A phenylalanine sits on a helix of the target, a putative pterin-4-alpha-carbinolamine dehydratase from Klenkia, beside a strand whose edge is open to pairing. Everything said here about structures and binding came from computational prediction, and none of it was measured.

Target sequence: MSRPQALSDGEVAAAVAELTHWDGDAQGIYRRLEFDSFRAAVDTVVQIAEVAEEMDHHPDLDIRYTSVRVAVVTHDAGGVTELDLELARRVDAIHPGSNDG

Starting minibinder, 77 residues: MSEEEREAAREYKAALRKMGVELPEEEDAEEVELPLDELLRNPEMRRLLEKHGGLTGLLMALREPFGFKRIRIKWSR

Backbone model:
């Protein structure tokens, strides 16, 4: 398995801009997920964990009742890589969110 | 909360402690950190997960009755 390479600051900035729910920089990206209940938050965290195992690439997850912060970076590469961006897209597919309200 | 949920919580707590997960007993402790990949590979934890509703059951138990306000999921890899 080849190792991904860290993206440049500009590449990460462009990717974050297109991933409208995510924030951060080349040293790590994150998104806060909001839910109507703790059970909904937990169910989503379980789905994210399943994706992480499938990809063999794992986010940090910080659950505070109905809010979940998902944070990704590729420590071996020293920064955000295409694996981090793919995981972010998978999270968005699980929880599209409702930024427009 | 059901007696089954309380029993599950006690069994989870014991198993987590055996794995070395820090479960502070003081009132000021409000968070727990779970090394999830290690949990899922642990035979005793896998048995409890099958018995008590999977990872969903564990995470629900950490909020109630344990009372942790913050659950951090980390990975050993």
């Amino acid at each position: 398995m080849s190792r991904p390479q860290a993206l440049s600051d500009g590449e990460v900035a462009a990717a974050v801009a297109e991933l409208t729910h995510w924030d951060g920089d080349a040293q790590g990206i994150y998104r806060r997920l909001e839910f109507d209940s703790f059970r909904a938050a937990v169910d989503t965290v379980v789905q994210i964990a399943e994706v992480a195992e499938e990809m063999d690439h794992h986010p940090d997850l910080d659950i505070r009742y109905t809010s979940v912060r998902v944070a990704v970076v590729t420590h071996d590469a020293g920064g955000v890589t295409e694996l981090d961006l793919e995981l972010a897209r998978r999270v968005d597919a699980i929880h599209p969110g409702s930024n427009d309200g | 909360m059901s007696e089954e949920e309380r029993e599950a919580a006690r069994e989870y707590k014991a198993a987590l402690r055996k794995m070395g997960v820090e479960l502070p007993e003081e009132e000021d402790a409000e968070e727990v950190e779970l090394p999830l990949d290690e949990l899922l590979r642990n035979p005793e934890m896998r048995r409890l997960l099958e018995k008590h509703g999977g990872l969903t059951g564990l995470l629900m138990a950490l909020r109630e009755p344990f009372g942790f306000k913050r659950i951090r999921i980390k990975w050993s890899r």

The binder's second strand lay along that edge, with Ile71 and Ile73 making backbone hydrogen bonds to target Ile63 and Leu61, respectively. Binder Arg70 formed a salt bridge with target Asp62, as did binder Lys74 with target Asp60. The binder's fourth helix set Leu55, Thr56, Leu59 and Met60 against a patch made of target Phe38, Arg39, Val42 and Val46. Beyond the strand, binder Trp75 rested among target Ala49, Ala52, Glu53 and His58, and binder Arg77 paired with target Asp56. Each round began from the best design so far, called the parent.

Round 1 changed binder Arg63 to His, in the fourth helix, and predicted binding stayed about level. Both side chains lay against target Phe38 and Tyr65, suggesting that a flat imidazole could cover these aromatic rings about as well as arginine. The parent was kept.

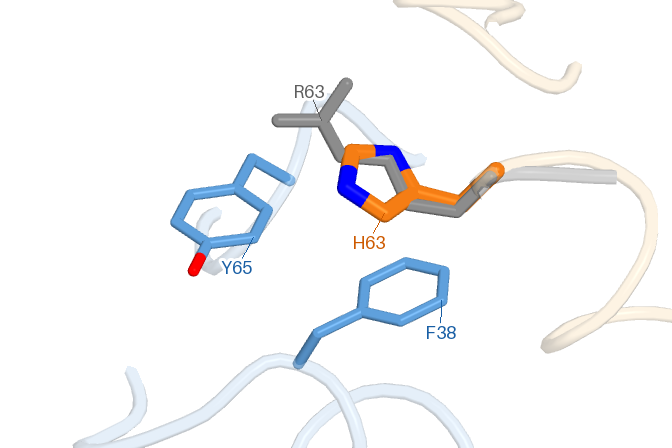
Binder Arg63 to His, with the old side chain in gray, the new one in orange, and target Phe38 and Tyr65 in blue. In every panel, a dashed line is a polar contact in that particular model; the text counts only contacts that most of the models share.

In round 2, Lys74 to Arg on the binder's second strand made little difference to expected affinity. Arginine preserved the salt bridge to target Asp60 and added packing against it. Next door, binder Trp75 gained contact with target Leu61 but lost its hydrogen bond to the backbone of target Pro59. The substitution was set aside.

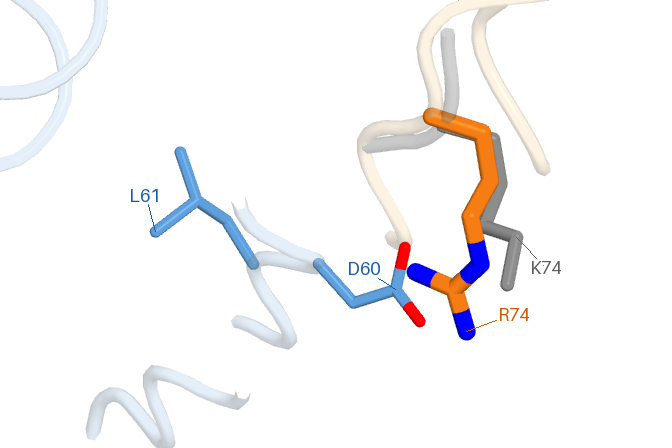
Binder Lys74 to Arg, with target Asp60 and Leu61.

Round 3 combined Arg63 to His with Lys74 to Arg, giving neither a better nor a poorer predicted binder. The histidine again covered target Phe38 and Tyr65, while the arginine only grazed target Asp60. The starting design remained the parent.

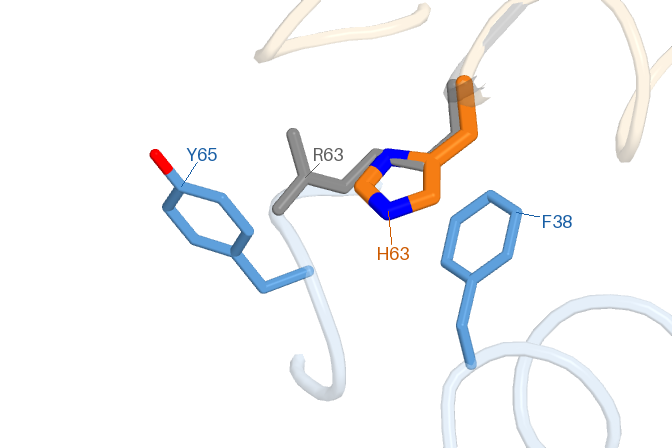
Binder Arg63 to His, with target Phe38 and Tyr65.

Round 4 paired Arg70 to Glu with Lys74 to Arg on the binder's second strand and was predicted to boost binding. Arg70 had bridged to target Asp62 while lying close to the like charge of target Arg64. Glutamate reversed the arrangement, bridging to Arg64 and sitting near Asp62, and binder Arg74 now reached both target Asp60 and Asp62. Since Arg74 alone had been neutral, the glutamate appeared necessary for the gain, perhaps by freeing Asp62 for a new partner. Both substitutions were carried forward.

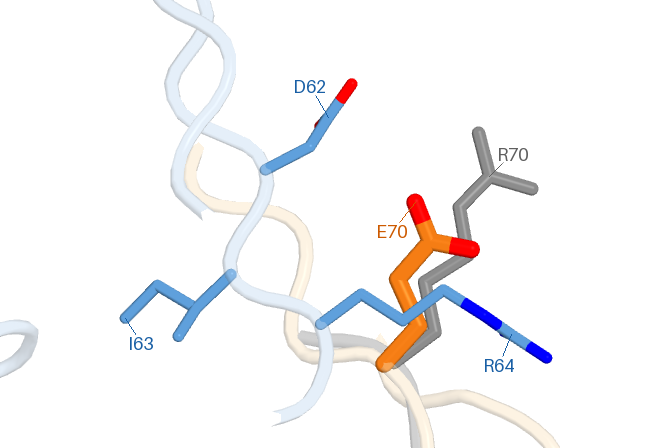
Binder Arg70 to Glu, with target Asp62, Ile63 and Arg64.

Round 5 introduced Glu33 to Val, Ala61 to Ile and Arg63 to His, and the result was a better predicted binder. Binder His63 touched target Phe38, as the arginine had. Neither position 33, in the binder's first strand, nor position 61, in its fourth helix, had a lasting target contact before or after. Valine suits strands, and added hydrophobic bulk might have steadied the fold, but no single change could be credited. All three entered the parent.

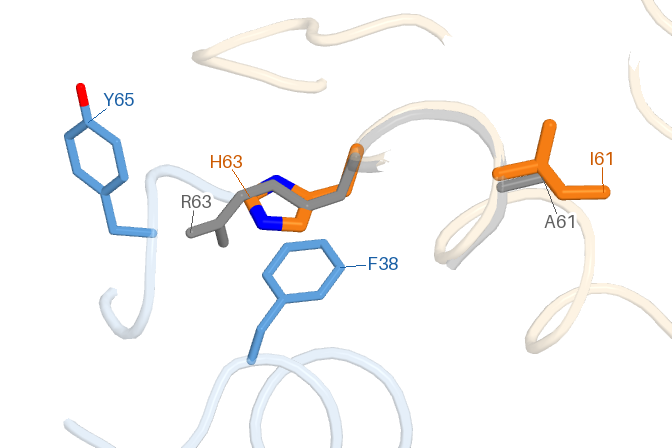
Binder Arg63 to His and Ala61 to Ile, with target Phe38 and Tyr65.

In round 6, Ile71 to Trp on the binder's second strand was expected to reduce affinity sharply. Tryptophan retained both the backbone hydrogen bonding and the packing with target Ile63. Elsewhere, binder Glu30 lost a salt bridge to target Arg64, and binder Arg72 gained one to target Asp62. These contacts did not account for so large a drop, though the indole may have been too bulky for the seam between the strands. Isoleucine stayed.

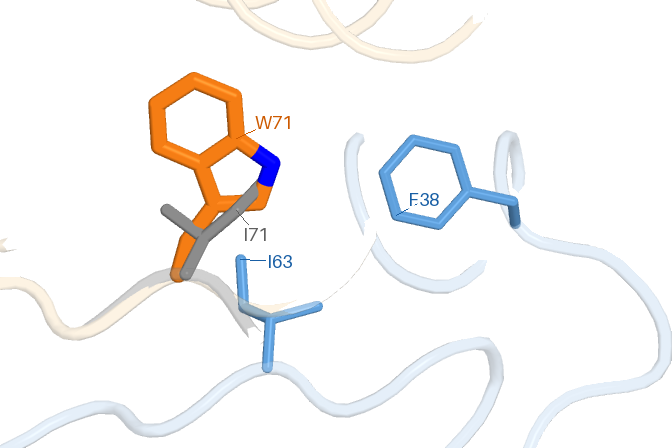
Binder Ile71 to Trp, with target Phe38 and Ile63.

Round 7 returned binder Arg74 to Lys, which was predicted to diminish binding. Lysine held on to target Asp60 but no longer bridged to target Asp62, which picked up binder Arg72. Arginine's broad guanidinium group seemed valuable when it spanned both carboxylates, something it had not done in rounds 2 and 3. The parent kept Arg74.

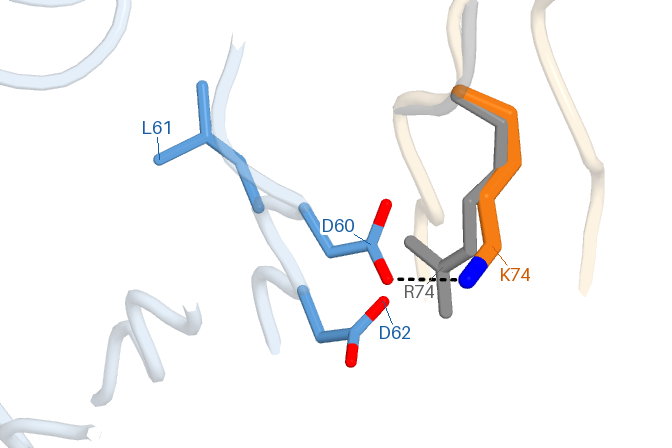
Binder Arg74 to Lys, with target Asp60, Leu61 and Asp62.

Pro35 to Asp, in the binder's first strand, came in round 8 and was expected to enhance affinity. Neither residue engaged the target consistently, so the effect was probably indirect, perhaps a relaxation of the strand once proline's ring was gone. Binder Trp75 traded its hydrogen bond to the backbone of target Pro59 for one to target Glu53, and settled against target Pro59 and Leu61. Binder Glu30 lost its bridge to target Arg64. This design became the parent.

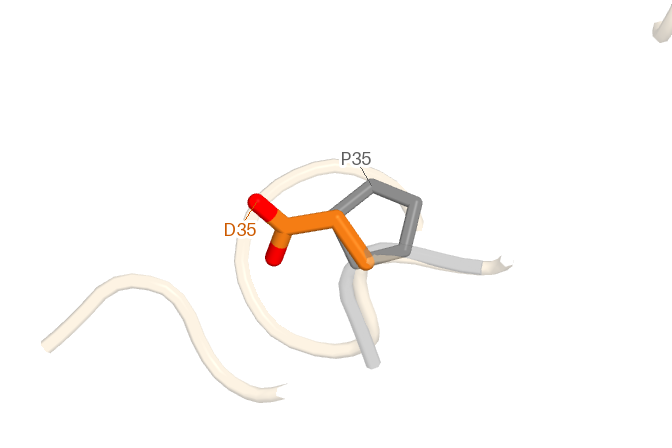
Binder Pro35 to Asp, with no target residue near enough to draw.

Round 9 changed Glu70 to Leu, Ile73 to Ala and Arg74 to Val along the binder's second strand, producing a far poorer predicted binder. Leucine lay against target Asp62 and Arg64 without a salt bridge, and valine scarcely reached target Asp60. Alanine kept the backbone pairing and contact with target Leu61, though with less side chain to bury. Loss of the charge pairs was a plausible cause, but could not be separated from the shrinkage at position 73. None was retained.

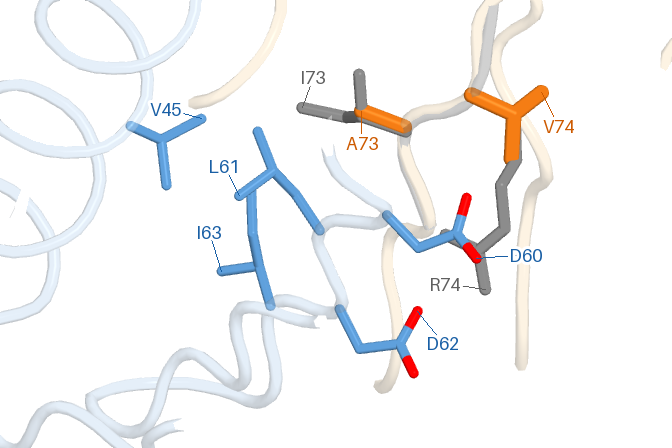
Binder Ile73 to Ala and Arg74 to Val, with target Val45 and Asp60 through Ile63.

In round 10, Arg17 to Gln in the binder's first helix and Glu22 to Asn in a loop left predicted binding essentially unchanged. Neither position held a stable contact with the target, charged or not, and the parent stood.

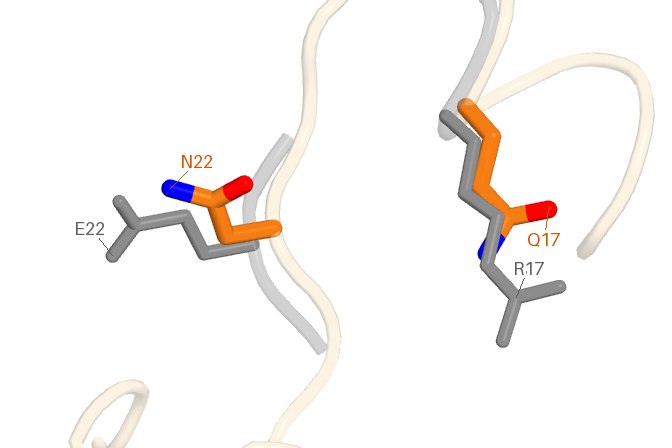
Binder Arg17 to Gln and Glu22 to Asn, with no target residue in range.

Round 11 made Met60 to Glu and His63 to Ala in the binder's fourth helix, a pair expected to hurt. Methionine had spread across target Phe38, Arg39 and Val42, whereas glutamate offered only a salt bridge to Arg39. Alanine still touched Phe38. The new charge pair probably failed to repay the lost nonpolar packing, although removing the histidine ring may also have mattered. Both were discarded.

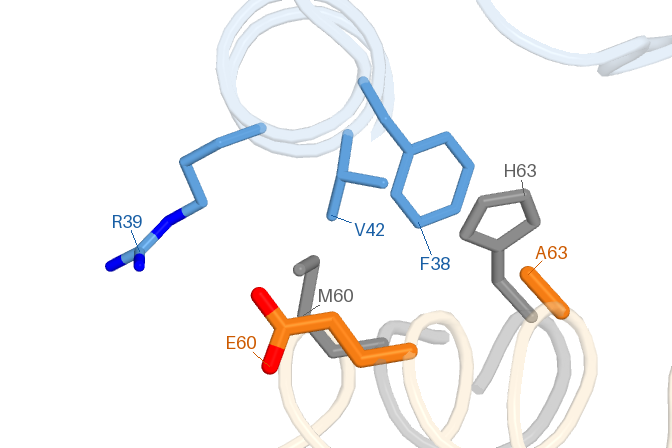
Binder Met60 to Glu and His63 to Ala, with target Phe38, Arg39 and Val42.

Round 12 took Phe66 to Leu and Phe68 to Ala, with no appreciable effect on expected affinity. These positions, in the loop leading to the binder's second strand, had no persistent target contact in either form, so their rings seemed dispensable to the modelled interface. The parent was unchanged.

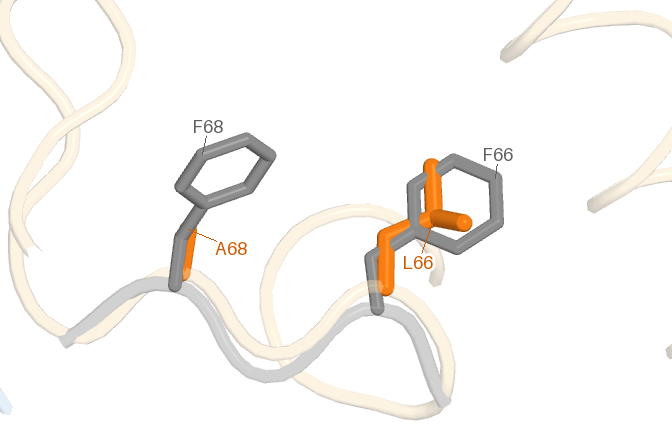
Binder Phe66 to Leu and Phe68 to Ala, with no target residue close enough to show.

In round 13, Glu70 to Ser on the binder's second strand and Arg77 to Gln at its C-terminus were together predicted to diminish binding. Serine hydrogen-bonded to target Asp62 and touched target Arg64, but the salt bridge was gone. Arg77 had by now been bridging to target Glu53 and both hydrogen-bonding and packing with target His58, and glutamine did none of this. Binder Arg74 also ceded target Asp60 to binder Arg72. This round alone could not apportion the loss, and neither change was kept.

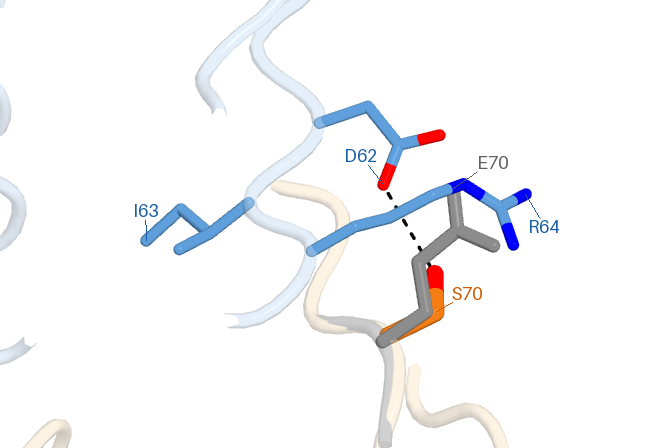
Binder Glu70 to Ser, with target Asp62, Ile63 and Arg64.

Round 14 changed binder Ile71 to Lys and was expected to hurt greatly. Isoleucine had paired through its backbone with target Ile63, but the lysine variant could not be placed reliably on the target, leaving no new contacts to interpret. A charge was presumably costly beside the nonpolar target Ile63 and Phe38. The substitution was dropped.

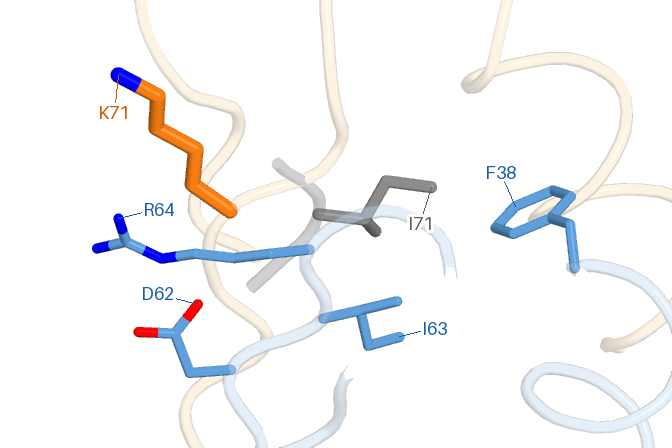
Binder Ile71 to Lys, with target Phe38, Asp62, Ile63 and Arg64.

Glu25 to Asp, in round 15, gave a predicted binder on a par with the parent. It shortened an acidic side chain in a binder loop, with no regular target contact either way, and was not adopted.

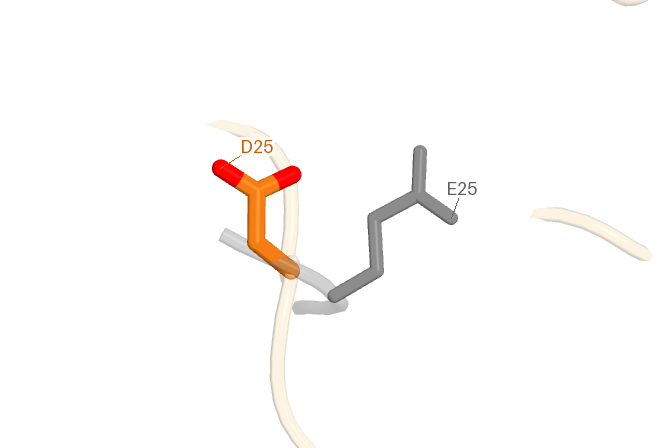
Binder Glu25 to Asp, with no target residue nearby to draw.

Round 16 tested binder Arg77 to Gln alone, and expected affinity held about steady. The contacts with target Glu53 and His58 vanished again, suggesting that these interactions at the chain's end were worth little. That pointed to Glu70 to Ser as the likelier cause of the loss in round 13. The parent was retained.

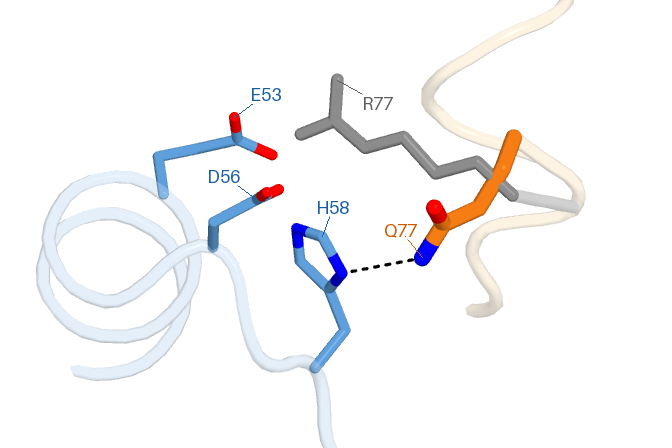
Binder Arg77 to Gln, with target Glu53, Asp56 and His58.

The best design overall was the one from round 8, a far better predicted binder than the start, with a confidently modelled interface. It carried Glu33 to Val, Pro35 to Asp, Ala61 to Ile, Arg63 to His, Arg70 to Glu and Lys74 to Arg.

Final sequence: MSEEEREAAREYKAALRKMGVELPEEEDAEEVVLDLDELLRNPEMRRLLEKHGGLTGLLMILHEPFGFKEIRIRWSR

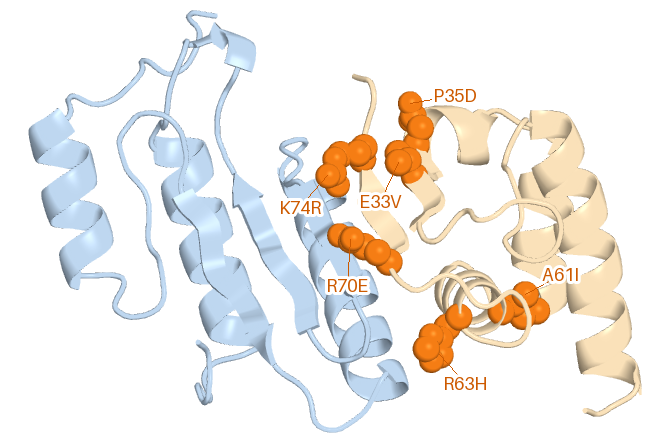
The final complex, with the target in pale blue, the binder in pale orange and side chains that differ from the start as orange spheres.

For this target, the predictions favored a binder strand paired with target Leu61 and Ile63, bearing medium-sized hydrophobic side chains such as isoleucine at binder positions 71 and 73. They favored complementary charges on either side, used together: binder Glu70 facing target Arg64, and binder Arg74 spanning target Asp60 and Asp62. The best model also laid binder Leu55, Thr56, Leu59 and Met60 over target Phe38, Val42 and Val46, and tucked binder Trp75 between the target's helix and its His58 loop, though of these only Met60 was varied. Binder position 63 accepted arginine or histidine, position 77 did not need its charge, and away from the interface aspartate was preferred to proline at position 35. The predictions disfavored a bulky or charged residue at binder position 71, lysine at 74 once Glu70 was present, and combinations that stripped the strand's salt bridges or thinned the nonpolar cover around target Phe38.